The target is the damage-inducible protein DinB from Adhaeribacter.

Target sequence: MDVLNQQYKLMQSARAVLFSYLDTVTIAHFTEELLTFGASSMRHLLVHTANTYQFWLGGFAQIQELPIIQPLTVININEVRRIFRDVNELTEKFLEHFQDKWLTPVIGEIPWRKTTKEATPLALFTHVITHECHHKGQVVSMSRQLGYTPPDSDLLRF

Starting binder sequence: GLSEEELYELYMAEYIEKQLPYAKAILRRKFKAAKVENIEEVIEGLVPKLRKAYKRDLKQIDGTQ

Structure prediction before any mutation:
Amino acid sequence: MDVLNQQYKLMQSARAVLFSYLDTVTIAHFTEELLTFGASSMRHLLVHTANTYQFWLGGFAQIQELPIIQPLTVININEVRRIFRDVNELTEKFLEHFQDKWLTPVIGEIPWRKTTKEATPLALFTHVITHECHHKGQVVSMSRQLGYTPPDSDLLRF
Amino acid sequence: GLSEEELYELYMAEYIEKQLPYAKAILRRKFKAAKVENIEEVIEGLVPKLRKAYKRDLKQIDGTQ
């Protein structure tokens, strides 16, 4: 309850550090597809992260239907910030809606698989925040490969 | 019954048809603001890449990566 809200605030804090760092990355590098990362770019992984929040917390959990954002329509980090403001609003709705129901499964649909699955709100939230951390690590590694020196973007920073 | 891949392809074909005009409209607005020349030719050149990206993006949401 309050714990999960505090966890999400830590995610937002680390995300802000990453985005400030990415302000220093050229648009050409931000959008460059790297074969070493399956032809993904930093742009692609950040938008994919947002889409994962929007599907699992919004669509699957039936809080708010938001369209999948095509990464190729996102041209810079400021647009990613706007996308994540929507993700924040959705996440806050999700956390408020499932107060005191974290372990009560919901049944959701995965339309492109024509299937339904059960998952607890706790599992859904845990999935999207750890998935974000996974891709943050990839984005940081991509930036190193392109010659940048990333700051510390861990959730705990002193 | 259809395989998982066949179901995905059928869903994706319908989804792309619905979404592609929206993606093109977004790009058109952004390219116009950036004063890109030959906007329609550039957008049409991106269509194959857009289609590939839509297929990849949905698979990634409930799968690896």

All structures and binding effects described here, however plausible, are computed predictions rather than measurements.

Q: What does A23Y+Q60L do to the starting binder?

A: Predicted affinity is about the same. In the binder's first helix, A23 only grazes target T73, whereas Y23 lies against target I68, I69 and Q70 and hydrogen-bonds to the I68 backbone. In the second helix, L60 keeps Q60's contact with target H48 but cannot make its hydrogen bond to H44. The gain and loss may cancel, and the starting binder remains the working design.

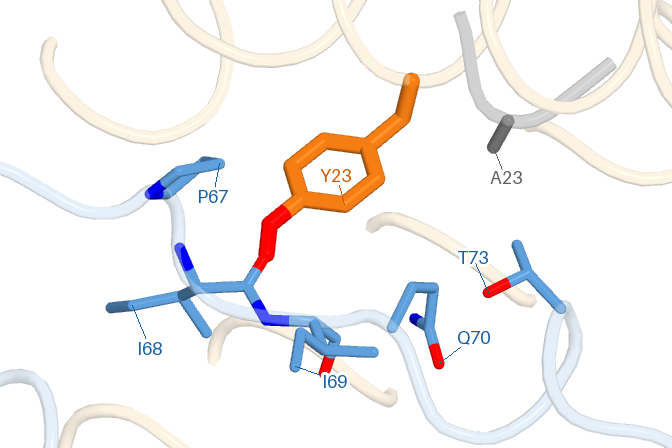
A23Y is shown near target I68, I69, Q70 and T73, with the old side chain gray, the new one orange and the target's residues blue. In every panel, a dashed line is a polar contact in that particular model; only those that persist from model to model count as bonds in the text.

Q: How does Y15I+L50W+D57N compare with the working design?

A: It is predicted to bind worse. Binder position 15, in the first helix, moves from target I68 to P111 and W112. In the second helix, L50 rests against target Q70 and L72, but the bulkier W50 hardly reaches Q70. Binder N57 trades contact with target P71 for contact with I68 and a hydrogen bond to Q70. Poorer packing at 50 may contribute, though no mutation is tested alone. None is kept.

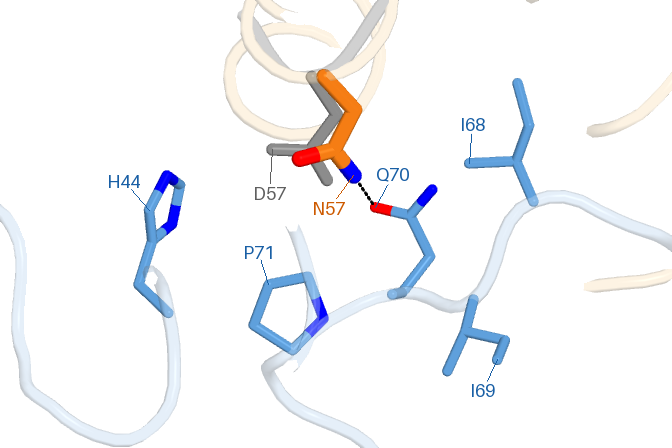
D57N is shown with target H44, I68, Q70 and P71.

Q: What happens with Y11F+L27R in the first helix?

A: Computed binding goes down sharply, and the calculation finds no reliable placement for the binder. In the working design, Y11 lies against target P111 and W112, and L27 against target T73. The mutations remove a hydroxyl and put a charge in place of a hydrophobic contact, but without a trustworthy structure the cause is unclear. Both are discarded.

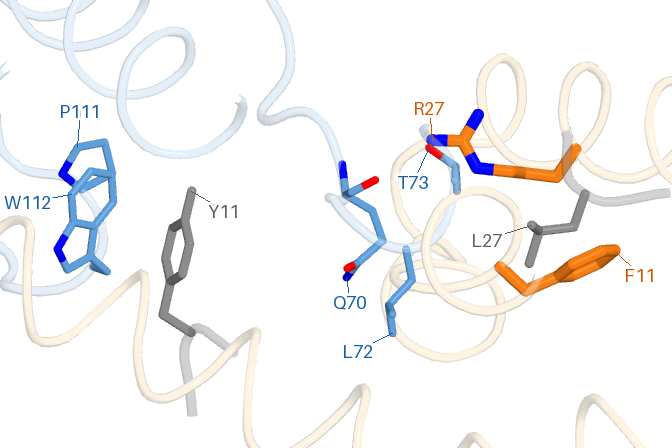
Y11F+L27R is laid onto the earlier design's pose, beside target T73, P111 and W112.

Q: What comes of Y54G+I61Y in the second helix?

A: The calculation shows no clear preference. Removing the ring at binder position 54 nearly erases its contact with target Q70. Binder I61 sits against target F55, I68 and W112, with its backbone hydrogen-bonded to W56. Y61 keeps F55 and W112, gives up I68 and the W56 bond, and reaches H48 and N51, bonding to the N51 backbone. One ring may make up for the loss of the other. The working design stands.

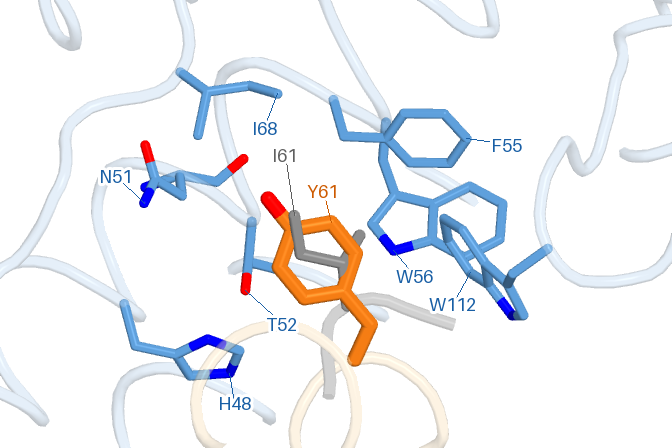
I61Y is shown among target H48, N51, F55, W56, I68 and W112.

Q: What is the effect of D57K?

A: Computed binding goes up. Binder D57 touches target P71, while the longer lysine reaches the target helix carrying H48 and N51, lying against both and hydrogen-bonding to H48. That reach plausibly helps. Binder Y11 and M12 also gain contacts along target W112 to K114, but they do so in earlier designs that bring no predicted benefit. D57K enters the working design.

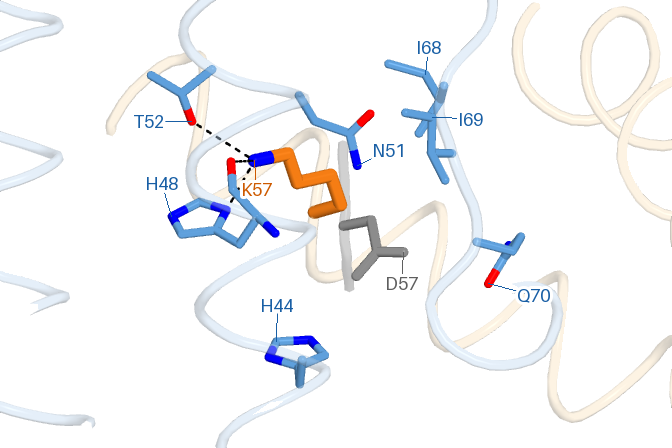
D57K is shown near target H44, H48, N51 and Q70.

Q: How does A53I+D62E fare?

A: Predicted affinity is higher. Midway along the binder's second helix, A53 scarcely meets target Q70, whereas I53 fits against Q70, P71 and L72. A branched hydrophobic side chain seems well suited to covering this loop. Near the helix's end, E62 preserves D62's hydrogen bond to target W112 and salt bridge with R113, and also touches I110. Either mutation could account for the gain, and both are carried forward.

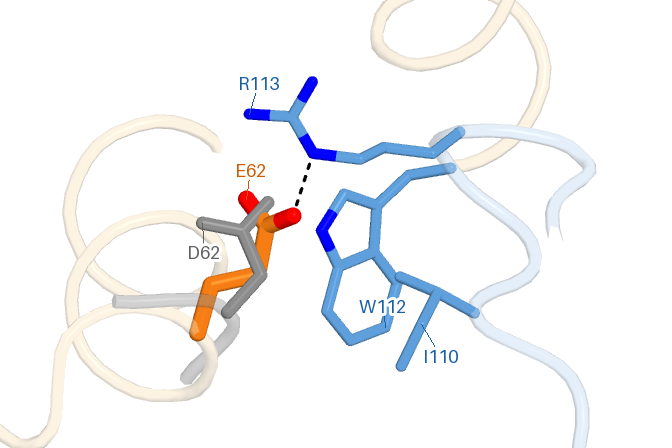
D62E is shown beside target I110, W112 and R113.

Q: What does the calculation make of Y8V+I26H+R56T?

A: This design is strongly disfavored. Early in the first helix, binder Y8 covers target W112 and R113, but the smaller V8 reaches only R113. Binder H26 still touches target T73, though it is more polar than isoleucine. In the second helix, R56 only brushes target H44, and T56 has no lasting contact. Lost cover on W112 may matter, but these modest changes do not fully explain so large a drop. The mutations are set aside.

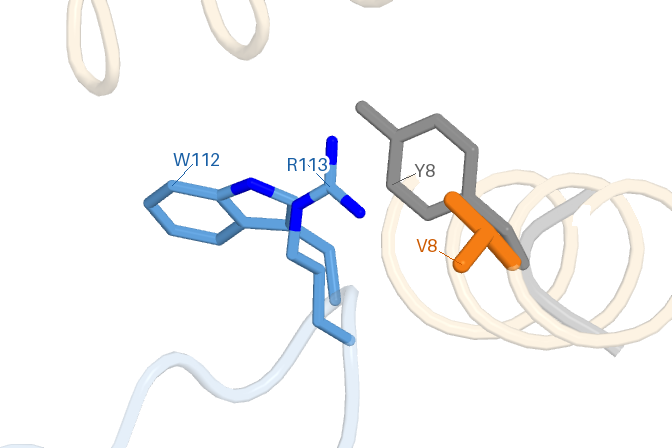
Y8V is shown next to target W112 and R113.

Q: What does I61L do?

A: Predicted affinity is essentially unchanged. Both side chains nestle against target N51, F55 and W112, with leucine touching T52 in place of W56. This largely aromatic pocket appears to accept either hydrophobic shape. The working design keeps I61.

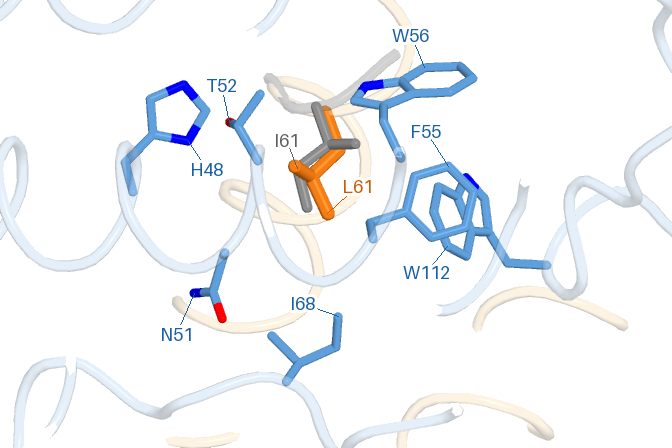
I61L is shown among target N51, T52, F55, W56 and W112.

Q: What is the result of L50M+K57D+E62D?

A: The design is predicted to bind better. Binder M50 retains leucine's contact and backbone hydrogen bond with target Q70 but leaves L72. The other mutations restore starting residues. Binder D57 gives up lysine's packing against target H44, H48 and P71 and hydrogen-bonds to H44, while D62 loses I110 but holds W112 and R113. Elsewhere, binder K49 regains a salt bridge with target E33, R56 a hydrogen bond to the target G38 backbone, and Q60 its contact with target H48.

Since lysine at 57 was favored earlier, the better choice there may depend on its neighbors, or the other mutations may outweigh its loss. All three join the working design.

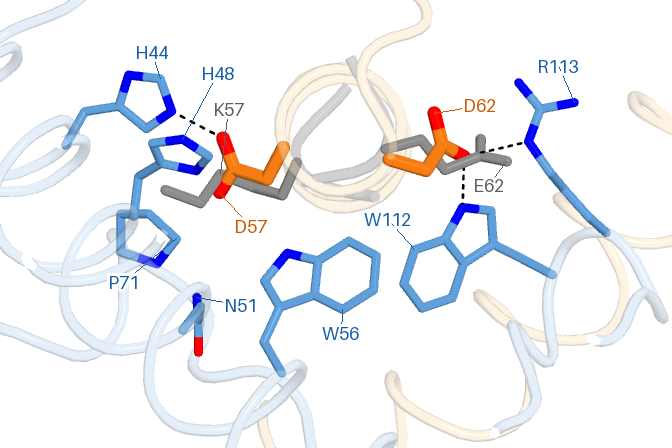
E62D and K57D are shown with target H44, H48, P71, W112 and R113.

Q: What happens with L58K?

A: Computed binding falls steeply. From the second helix, binder L58 sits between target I68 and W112. Lysine loses both and only skims target F55, while binder Y8 and Y11 slip off target R113. A new salt bridge from binder E4 to R113 does not compensate. The likely reason is that a charged side chain is costly to bury on this hydrophobic patch. L58 stays.

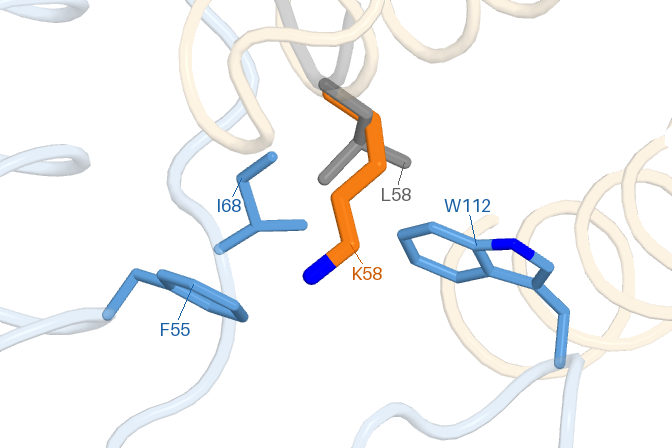
L58K is shown with target F55, I68 and W112.

Q: How does Y54R+D62N perform?

A: Predicted affinity is much lower. Binder Y54 lies across target I68 and Q70, while R54 leaves Q70 and hydrogen-bonds to the backbone of I68 and I69. The neutral binder N62 can hydrogen-bond to target R113, but the salt bridge and the bond to W112 are gone. Because aspartate and glutamate both preserve those interactions in favored designs, the lost charge is a reasonable suspect, though R54 may share the blame. Neither mutation is adopted.

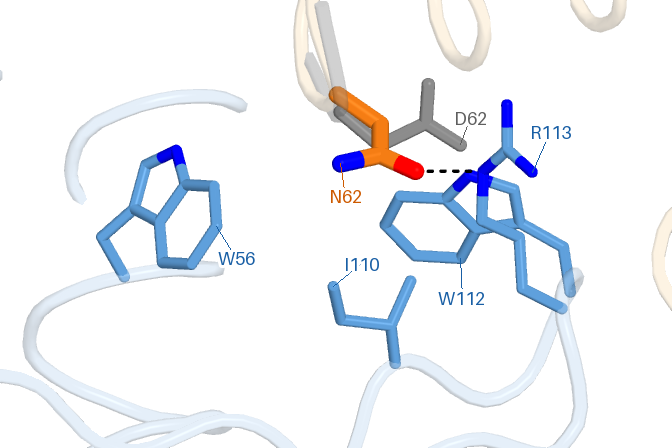
D62N is shown near target W56, I110, W112 and R113.

Q: What about I53W+I61S+T64F?

A: The combination is computed to be highly unfavorable, and the binder shifts on the target. Binder W53 leaves target Q70 and L72, keeping P71 and hydrogen-bonding to H44. The small, polar S61 touches only target W112, vacating the pocket lined by N51, T52, F55 and W56. In the binder's tail, F64 finds no stable contact to replace T64's faint one with target R113. Excess bulk at 53 and an emptied pocket at 61 could both contribute. The working design is unchanged.

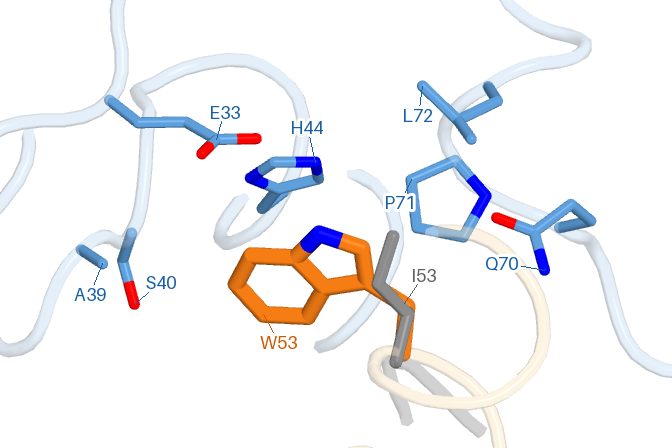
I53W is shown near target H44, Q70, P71 and L72.

Q: What is the effect of Y11G?

A: Computed binding holds about level. Binder Y11 spreads over target W112, R113 and K114, and glycine leaves only a trace of contact with W112 and K114. The ring therefore seems to add little, which suggests that L27R may have driven the drop with Y11F+L27R, although that was in an earlier design. Y11 is retained.

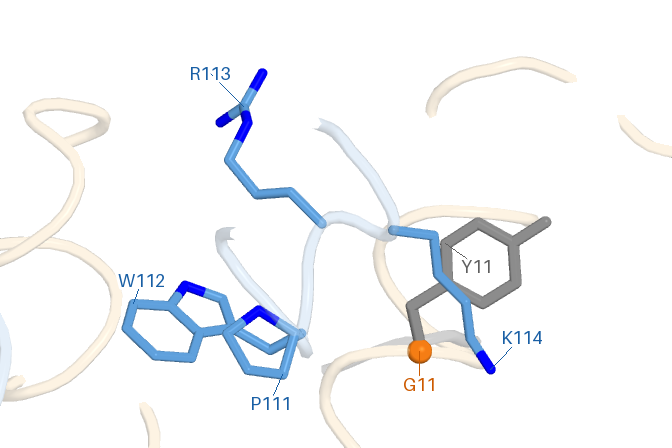
Y11G is shown beside target P111, W112, R113 and K114.

Q: What does E14V do in the first helix?

A: It makes little difference to predicted affinity. Binder E14 is only just within reach of target K114, and valine makes no persistent contact. With no salt bridge to lose, this peripheral position seems to matter little. E14 stays.

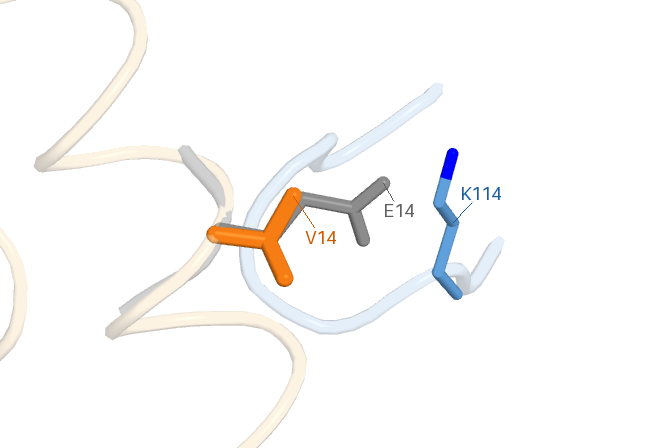
E14V is shown near target K114.

Q: How does I26F+L27V+Y54F compare?

A: It is disfavored by the calculation. Binder F26 still meets target T73, but the shorter V27 nearly loses it. Binder F54 covers target I68 and Q70 as tyrosine does. Farther away, binder Y8 loses target W112 and binder Y15 loses target I68. Looser packing by the first helix may be responsible, but the individual effects cannot be separated. None is carried forward.

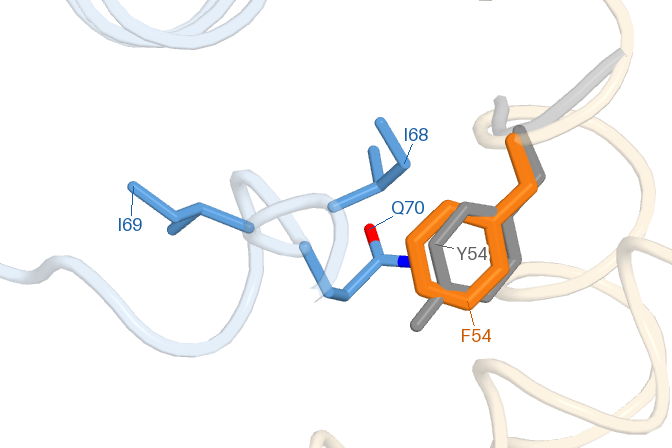
Y54F is shown against target I68, I69 and Q70.

Q: What comes of K49S?

A: The design is predicted to bind about as well as the working design. In the second helix, binder K49 forms a salt bridge with target E33 and leans on L72. Serine loses the bridge and most of the L72 contact, while binder R56 gains a hydrogen bond to the target A39 backbone. That bond may compensate, or the bridge may be worth little, as is common for charge pairs exposed to water. K49 is kept.

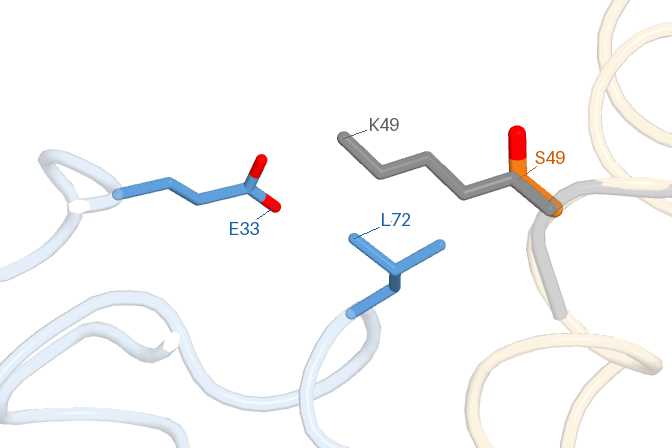
K49S is shown with target E33 and L72.

The best design overall is the one reached with L50M+K57D+E62D. It differs from the start only by L50M+A53I, yet is predicted to bind far better, with a confidently modelled interface.

Final binder sequence: GLSEEELYELYMAEYIEKQLPYAKAILRRKFKAAKVENIEEVIEGLVPKMRKIYKRDLKQIDGTQ

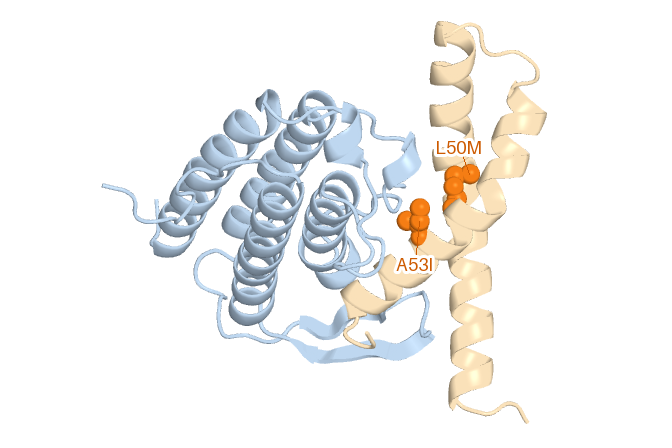
The whole final complex is shown with the target pale blue, the binder pale orange and the side chains that differ from the start as orange spheres.

The predictions favor a binder whose second helix carries the interface with well-fitted hydrophobic side chains. The clearest case is leucine at 58, between target I68 and W112. Position 61 takes isoleucine or leucine against target F55 and W112, and M50 with I53 suits the target loop from Q70 to L72. An acidic residue at 62 is favored beside target W112 and R113, while 57 can be lysine or aspartate, depending on the design, near target H44 and H48. In the first helix, the calculations support keeping Y8 on target W112 and I26 and L27 on target T73, though that evidence comes from combined mutations. Binder positions 11, 14 and 49 appear tolerant.

Above all, the predictions argue against lysine at 58. Less certainly, because they come only in combinations, they disfavor tryptophan at 50 or 53, serine at 61, arginine at 27 or 54, and loss of the negative charge at 62.